# A nanobody on the loop and helices of a STAS domain

The binder covers a surface where a loop runs alongside short stretches of helix on the target, a STAS domain-containing protein from Desulfobacula sp. Nonpolar side chains make up much of this patch, with aspartates set among them.

Target sequence: MEPSVSIKDITIKNINGKTVLGPVTSLTHKNCEQLERFFKNLLTKGVVDIVIDMKSVPLLDSCALELLVEMKNQLKKKGSDLIISDMNDVCTDILVCVKLINEFKIISTKKSRL

Starting nanobody (VHH): QVQLQESGGGLVQPGGSLRLSCIASGRTDDVLLLGWFRQVPGKERTFVSGIILVIGKTYYVNSVKGRFTISRDRAKNTVYLQMNSLKPEDTAVYYCAALSKSPLTFYWGQGTQVTVSS

A model of the two together, with the target as the first chain:
């Protein structure tokens, strides 16, 4: 079996008319660059309904935070907003502590009708 | 600028226990999170456990939950990692880490070796 050549660090899916970008591991400088590249490509195609799926991101650092802020700013310039989904507790608490939690639209996709 | 000094590593049998300590000094008022990462040769450092200092909340990677306990001594700017029920896969260099707030930046200690082997 030949291993896949790509470090496929970002998944892309279309769900309910939204483009969902999902980092599959921690956001390193390499993943941040790849995520930024995908995001900019979507903008050139006129895609503005974008969700960043954060379920596989264990911690935030300045690279990830700066990228999320820039993506939000670019989407707001186009009349939209960035949606972040499934952020873990430590990342959420980091955003609270740096007073940025209210700057992002954060949702959970594990809604339950149990 | 945060300086971190770890201690407490060593050699232990499977099922054994170790307690790691980390003393933080310097600009400790800017530290948001203190915690532990570990690194196996040839691999990246991975998160183990941490405390967000202002709220006192603790966090653990799933593979250590229930076996490792992080705690702090507020008076000494010291964080501890109590490691129980140690397994060979816990063998690594353990690094104390501080995440500063402005900017969000990691600072690292020198690391302390933990070896779990018969």
């Amino acid at each position: 079996m030949e291993p896949s050549v790509s470090i496929k660090d970002i998944t892309i899916k279309n769900i309910n008319g939204k483009t969902v970008l999902g980092p599959v591991t921690s956001l390193t400088h390499k993943n941040c660059e790849q995520l930024e590249r995908f995001f900019k490509n979507l903008l050139t195609k006129g895609v503005v309904d974008i969700v960043i799926d954060m379920k596989s991101v264990p911690l935030l650092d300045s690279c990830a935070l700066e990228l999320l802020v820039e993506m939000k700013n670019q989407l707001k310039k186009k009349g939209s907003d960035l949606i972040i989904s499934d952020m873990n507790d430590v990342c959420t608490d980091i955003l609270v502590c740096v007073k940025l939690i209210n700057e992002f639209k954060i949702i959970s996709t594990k809604k339950s009708r149990l | 600028q945060v300086q971190l000094q770890e201690s407490g590593g060593g050699l232990v049998q499977p099922g054994g226990s170790l307690r790691l300590s980390c003393i933080a000094s310097g600009r400790t008022d800017d530290v948001l999170l203190l915690g532990w990462f570990r690194q196996v040769p040839g691999k990246e450092r991975t998160f183990v456990s941490g405390i967000i200092l202002v709220i006192g909340k603790t966090y653990y990677v799933n593979s250590v939950k229930g076996r490792f306990t992080i705690s702090r001594d507020r008076a000494k700017n010291t964080v501890y990692l109590q490691m129980n029920s140690l397994k060979p896969e816990d063998t690594a260099v353990y690094y104390c880490a501080a995440l500063s707030k402005s900017p969000l930046t990691f600072y690292w200690g020198q690391g302390t070796q933990v070896t779990v082997s018969s």

Residues are numbered sequentially along each chain, without an antibody scheme. All structures and binding effects here are inferred by computation, not measured.

At the start, the binder's Phe37, Phe47 (both framework) and Phe106 (CDR3) gather around target Leu59. From CDR2, Ile52, Lys57 and Tyr59 converge on target Asp93, while Leu32 of CDR1 rests on target Ile94 and Cys97. Leu104 of CDR3 lies among target Asp61, Ser62, Leu65 and Ile94, its backbone hydrogen-bonded to that of Ser62. Each step edits the template, meaning the best design so far, and is compared with it.

## 1. I55L and T105V

With I55L and T105V, the design ranks higher. Binder Ile55 only grazes target Asp93, whereas leucine settles against both Asp93 and Cys97, perhaps because it branches farther from the backbone. Binder Val105 brushes target Ser62, where threonine had no lasting contact. The edits share the credit, and both enter the template.

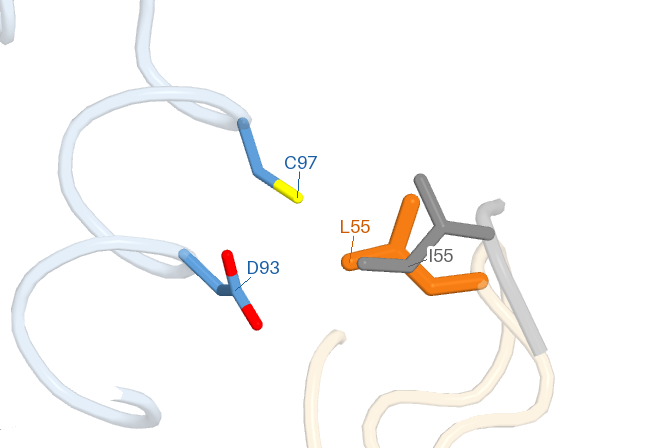
I55L beside target Asp93 and Cys97, with the old side chain gray, the new one orange and target residues blue. These views use one predicted model apiece and draw its polar contacts as dashes; the text follows the consensus of the predictions, so the two can differ.

## 2. G56D, K101H and F106L

Computed binding goes up with G56D, K101H and F106L. Binder position 56 stays clear of the target, and His101 skims target Cys97 and Val98 as lysine did. Binder Leu106 keeps target Leu59 but gives up Asp61, and binder Phe47 leaves Leu59. These contacts do not explain the gain. All three edits are carried forward.

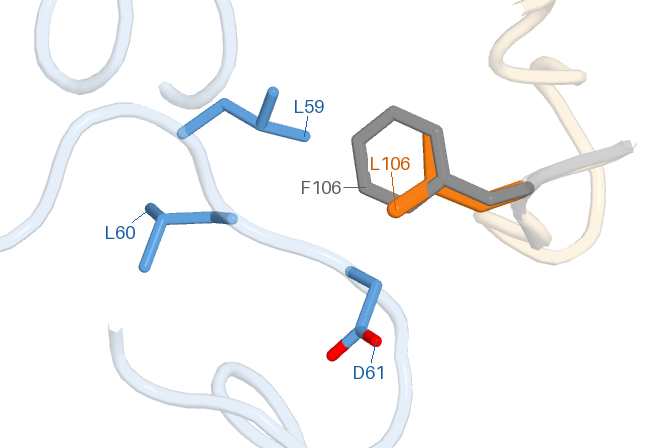
F106L near target Leu59, Leu60 and Asp61.

## 3. Y59R and H101R

The pair Y59R and H101R is predicted to be harmful. Binder Tyr59 lies across target Asp89, Val90 and Asp93 and hydrogen-bonds to Asp93. Arginine forms salt bridges with those aspartates but no longer packs against Asp93, and exposed ion pairs may be poor compensation for a fitted ring. Binder position 101 remains peripheral, Leu32 loses target Ile94, and Leu104 gains target Leu65. The template stands.

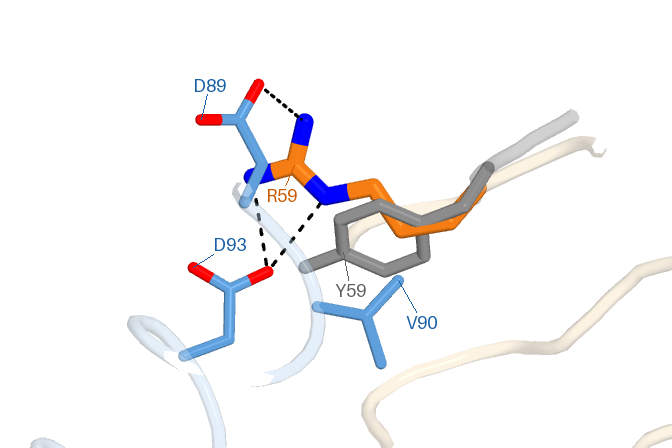
Y59R facing target Asp89, Val90 and Asp93.

## 4. L32Y, V54I and Y59F

The variant with L32Y, V54I and Y59F ranks far lower and is dropped. It has no reliable modelled pose, so only the old contacts offer clues. Binder Phe59 lacks the hydroxyl that bonds to target Asp93, and binder Tyr32 may be too bulky where leucine meets target Ile94 and Cys97.

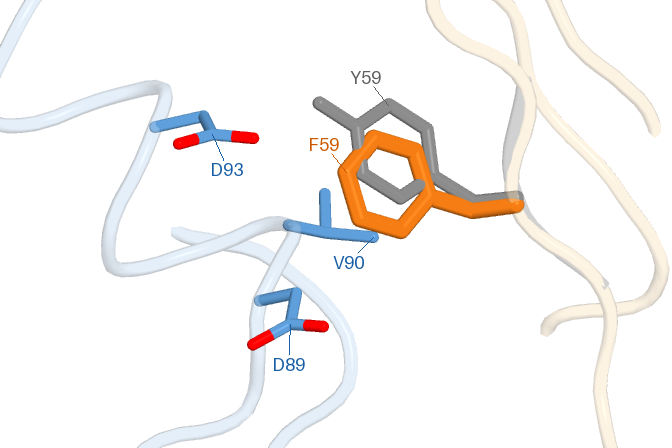
Y59F, laid onto the template's pose, with target Asp89, Val90 and Asp93.

## 5. L32K, L55W and Y59F

Together, L32K, L55W and Y59F are predicted to be severely damaging, and none is kept. The binder cannot be placed with confidence. In the template's arrangement, its Lys32 would bring a charge to nonpolar target Ile94 and Cys97, and its Trp55 could crowd the same helix. The hydroxyl of binder Tyr59 is again missing.

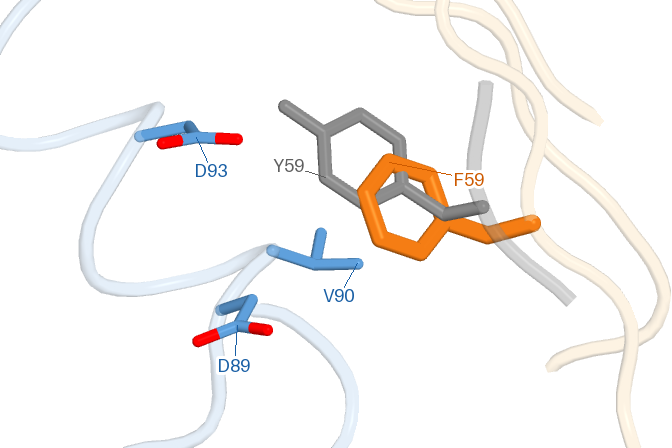
Y59F beside target Asp89, Val90 and Asp93.

## 6. I52R, K57F, L99T and L104H

Computed binding goes down sharply with I52R, K57F, L99T and L104H. No trustworthy pose emerges. The edits remove the lysine that pairs with target Asp93 and the isoleucine beside it. They also put polar groups in place of binder Leu99 and Leu104, which both cover target Asp61 and Ile94. Any of these could matter, and the template is unchanged.

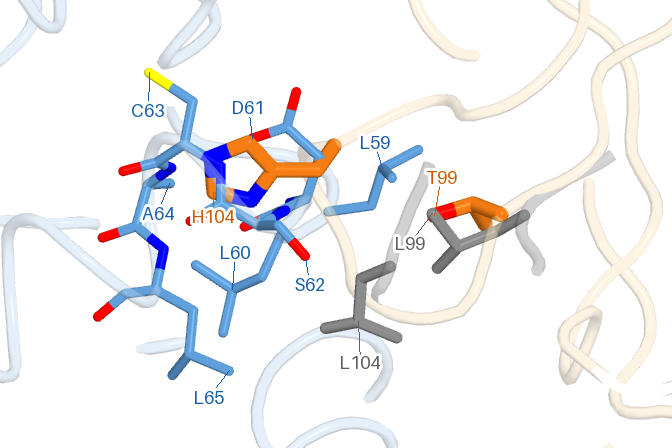
L104H and L99T, laid onto the template's pose, along target Leu59 to Leu65.

## 7. L32F, L55V, Y59F and L99R

The combination of L32F, L55V, Y59F and L99R ranks far lower and is set aside. Its geometry is uncertain. Binder Arg99 might pair with target Asp61, but it would also bring charge toward Ile94. Y59F again accompanies a large loss, yet always with an edit at binder position 32, so their effects cannot be separated.

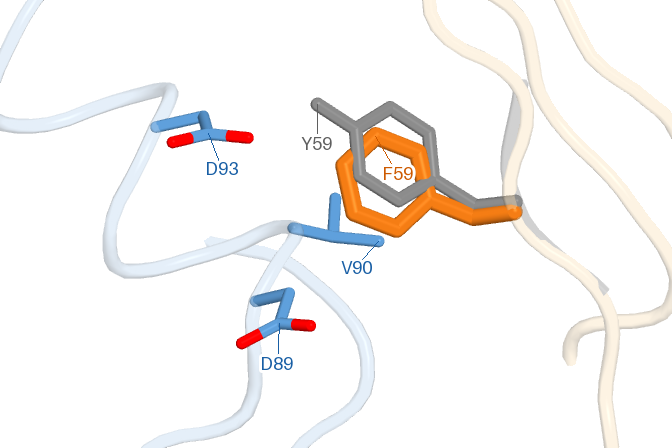
Y59F, superimposed on the template's pose, near target Asp89, Val90 and Asp93.

## 8. V31I, L99R, H101L and P103K

V31I, L99R, H101L and P103K are jointly predicted to be very harmful. The model yields no dependable complex. Of the replaced binder residues, only Leu99 sits firmly on the target, against Asp61 and Ile94. That makes L99R the likeliest cause, though it is not tested alone. The template stays.

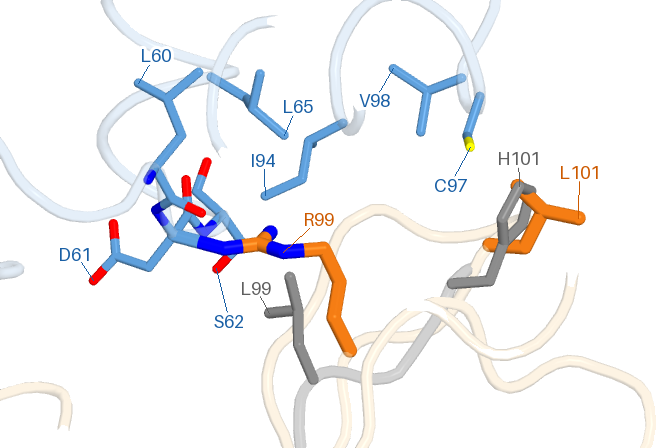
L99R and H101L among target residues including Asp61, Ile94, Cys97 and Val98.

## 9. T58A, S100A, H101L and P103T

The set T58A, S100A, H101L and P103T is predicted to be advantageous. Neither new alanine holds a contact with the target. Like their predecessors, binder Leu101 only brushes target Cys97 and Val98, and binder Thr103 only brushes target Ser62.

The differences appear elsewhere. Binder Phe47 regains target Leu59, and binder Leu106 reaches target Asp61. Binder Phe37 and Glu44 part from target Leu59 and Thr25, respectively, and binder Leu104 loses a hydrogen bond to target Ser62 while keeping the one between their backbones. The benefit may be indirect, through the way CDR3 sits. All four edits join the template.

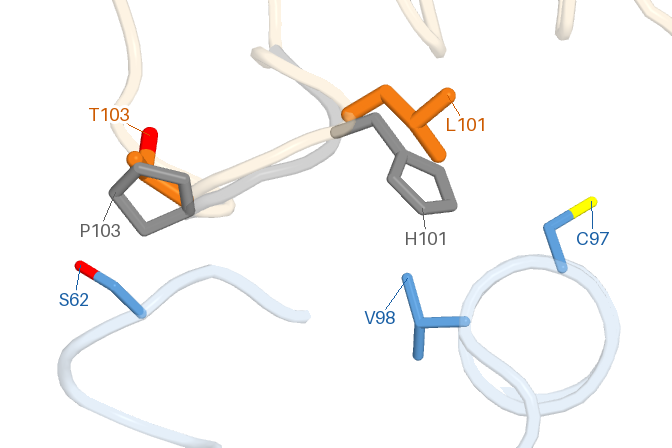
H101L and P103T near target Ser62, Cys97 and Val98.

## 10. L32Y, L99F and L106V

After L32Y, L99F and L106V, computed binding goes down steeply. The pose shifts. Binder Tyr32 hydrogen-bonds to the backbone of target Leu60 but lets go of Cys97, as does binder Leu55. Binder Phe99 trades target Ile94 for Leu59, and binder Val106 scarcely reaches target Asp61. The larger rings may displace the binder, at a cost that the new contacts do not repay. None of the edits is kept.

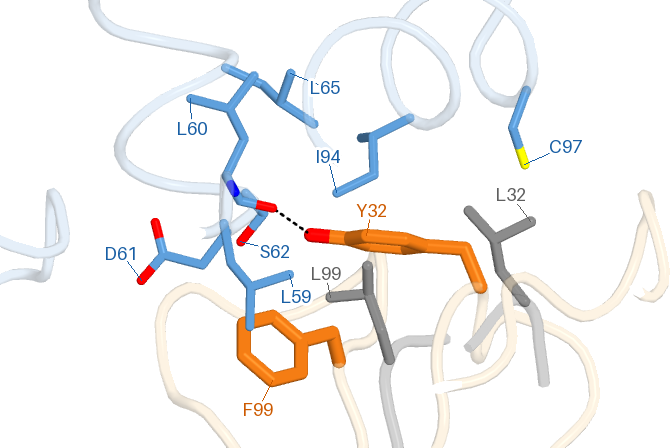
L32Y and L99F with target residues including Leu59, Leu60, Asp61, Ile94 and Cys97.

## 11. L32I and L33F

The design carrying L32I and L33F ranks lower. Binder Ile32 keeps target Cys97 but loses Ile94, while binder Phe33 extends from target Leu59 to Val90. Meanwhile binder Phe47, Tyr59 and Leu104 lose their packing against target Leu59, Asp93 and Ile94, respectively. A local gain seems to come at the expense of the surrounding fit, and the template is retained.

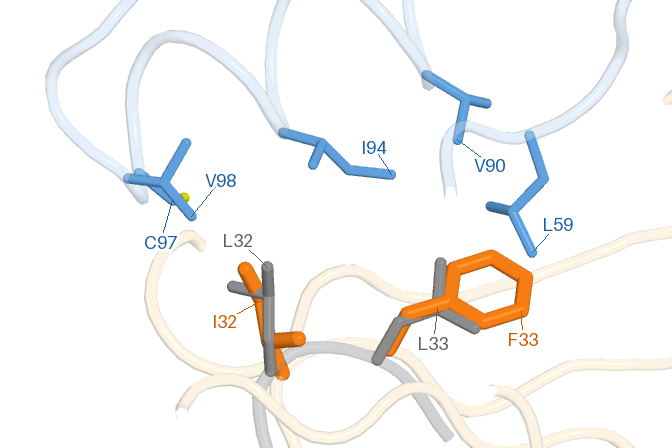
L33F and L32I against target Leu59, Val90, Ile94, Cys97 and Val98.

## 12. A58T, T103K, V105T and L106F

A58T, T103K, V105T and L106F are predicted to be damaging as a group and are discarded. Contacts at the edited positions stay the same. However, binder Leu99 comes away from target Asp61 and Ile94, and binder Leu33 from target Leu59. The bulkier Phe106 may disturb its neighbours in the binder, although the other edits could contribute.

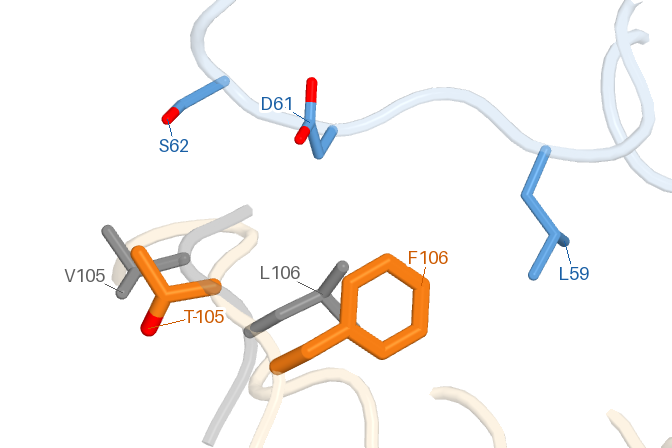
L106F and V105T beside target Leu59, Asp61 and Ser62.

## 13. I52T and L101W

With I52T and L101W, the design ranks far lower. No convincing pose is found. Threonine would offer less nonpolar surface where binder Ile52 leans on target Asp93, and binder Trp101 may not fit beside target Cys97 and Val98. Either edit could be responsible, and neither is adopted.

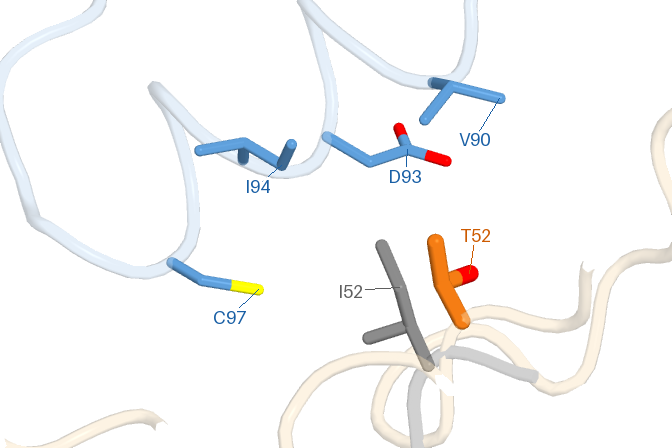
I52T facing target Val90, Asp93, Ile94 and Cys97.

## 14. L99F and L104I

L99F with L104I is predicted to be highly damaging. Binder Ile104 preserves backbone bonding to target Ser62, and even adds to it, but no longer reaches Ile94 or Val98. Binder Phe99 spreads onto target Leu59 and Leu60, while binder Leu33 and Phe47 lose Leu59 and binder Leu106 loses target Asp61. Shape appears to matter here even when hydrophobicity is conserved. The template keeps both leucines.

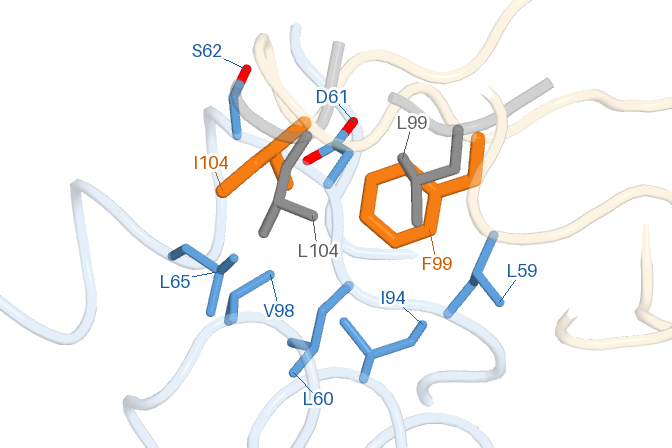
L104I and L99F among target residues including Leu59, Ser62, Ile94 and Val98.

## 15. L55Y and L104A

Computed binding goes down greatly with L55Y and L104A. Binder Ala104 still holds target Ser62 but is too short to reach Asp61, Leu65, Ile94 or Val98. Binder Tyr55 keeps leucine's partners, target Asp93 and Cys97, though binder Tyr59 stops packing against Asp93. The vacated space around binder position 104 is a plausible main cause. Both edits are left behind.

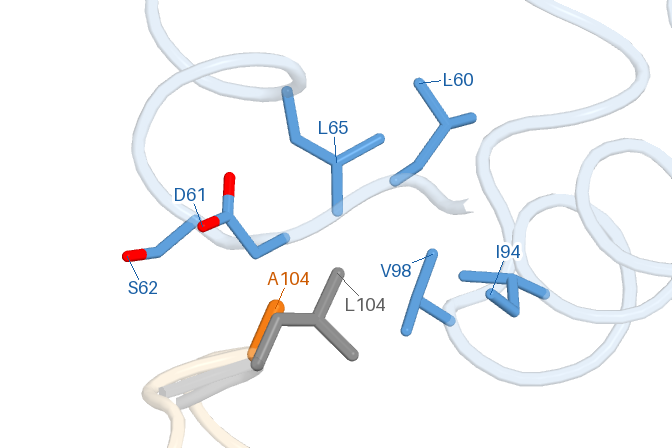
L104A with target Leu60, Asp61, Ser62, Leu65, Ile94 and Val98.

## 16. I52V, V54S, L99G and L104Y

The variant with I52V, V54S, L99G and L104Y ranks far lower. Its placement on the target is unresolved. Binder Gly99 has no side chain to cover target Asp61 and Ile94, and binder Tyr104 may overfill the space that leucine occupies. The smaller CDR2 residues could add to the loss. The template is unaltered.

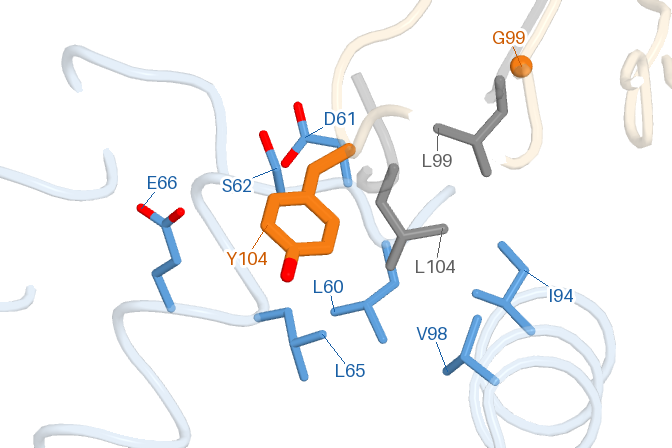
L104Y and L99G, laid onto the template's pose, near target residues including Asp61, Ser62, Leu65 and Ile94.

## 17. L99I and L106F

L99I and L106F together are predicted to be harmful. Binder Ile99 meets target Leu59 in place of Asp61 and Ile94. Binder Phe106 touches the same residues as leucine, and binder Phe37 replaces Leu33 on target Leu59. As in step 12, the loss may reflect binder position 99 leaving its seat. Neither edit is carried forward.

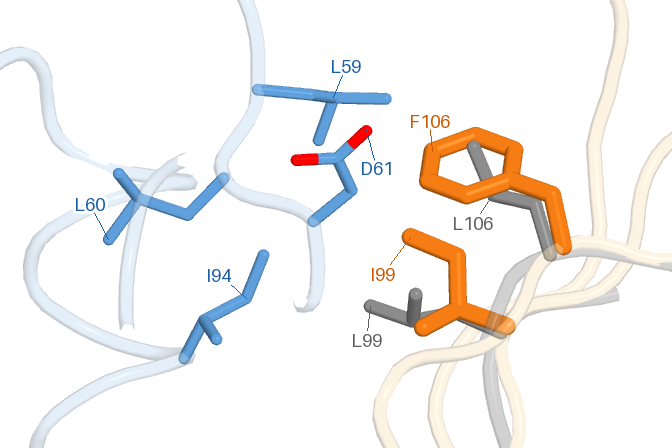
L106F and L99I beside target Leu59, Leu60, Asp61 and Ile94.

## 18. L33I, Y59V, L99M and T103Y

With L33I, Y59V, L99M and T103Y, computed binding goes down by a wide margin. There is no credible pose to inspect. Binder Val59 lacks the ring and hydroxyl that tyrosine presents to target Asp89, Val90 and Asp93, and the edits at binder positions 33 and 99 reshape well-seated leucines. The template remains as it was.

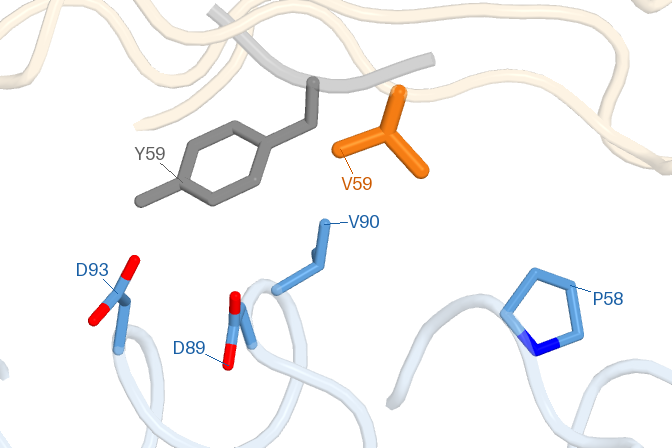
Y59V near target Pro58, Asp89, Val90 and Asp93.

## The resulting design

The best design is the template formed in step 9. Relative to the start, it carries I55L, G56D, T58A, S100A, K101L, P103T, T105V and F106L. It ranks far higher than the starting nanobody, and its interface is predicted with moderate confidence.

Final sequence: QVQLQESGGGLVQPGGSLRLSCIASGRTDDVLLLGWFRQVPGKERTFVSGIILVLDKAYYVNSVKGRFTISRDRAKNTVYLQMNSLKPEDTAVYYCAALALSTLVLYWGQGTQVTVSS

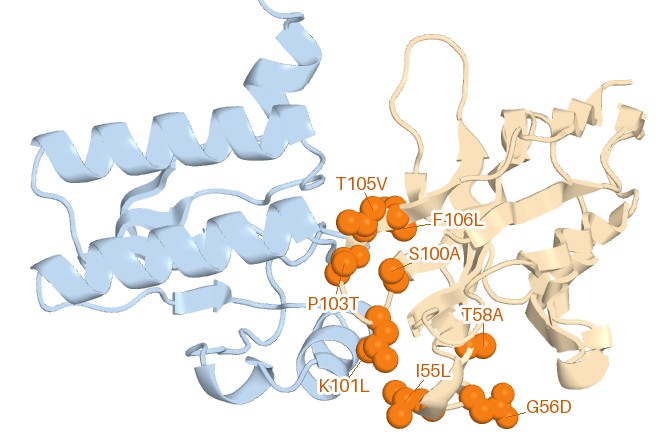
The whole final complex, with the target pale blue, the binder pale orange and side chains that differ from the start as orange spheres.

## What this target wants from a binder

The predictions favor leucines at binder positions 32, 99 and 104, clustered around target Ile94. Leu104 also reaches target Leu65 and Val98 and pairs its backbone with Ser62, though that bond alone appears insufficient. Binder Leu33, Phe47 and Leu106 provide nonpolar cover for target Leu59. Around target Asp93, the favored binder offers aliphatic Ile52 and Leu55, a positive charge from Lys57, and the ring and hydroxyl of Tyr59.

Every variant that replaces binder Leu32, Ile52, Tyr59, Leu99 or Leu104 ranks lower, although the edits always come in groups and individual blame is uncertain. The predictions argue against aromatic bulk, charge, truncation and even isoleucine at the central leucines, and against trading packing for extra salt bridges. The predicted gains come from edits around the rim that leave this core in place.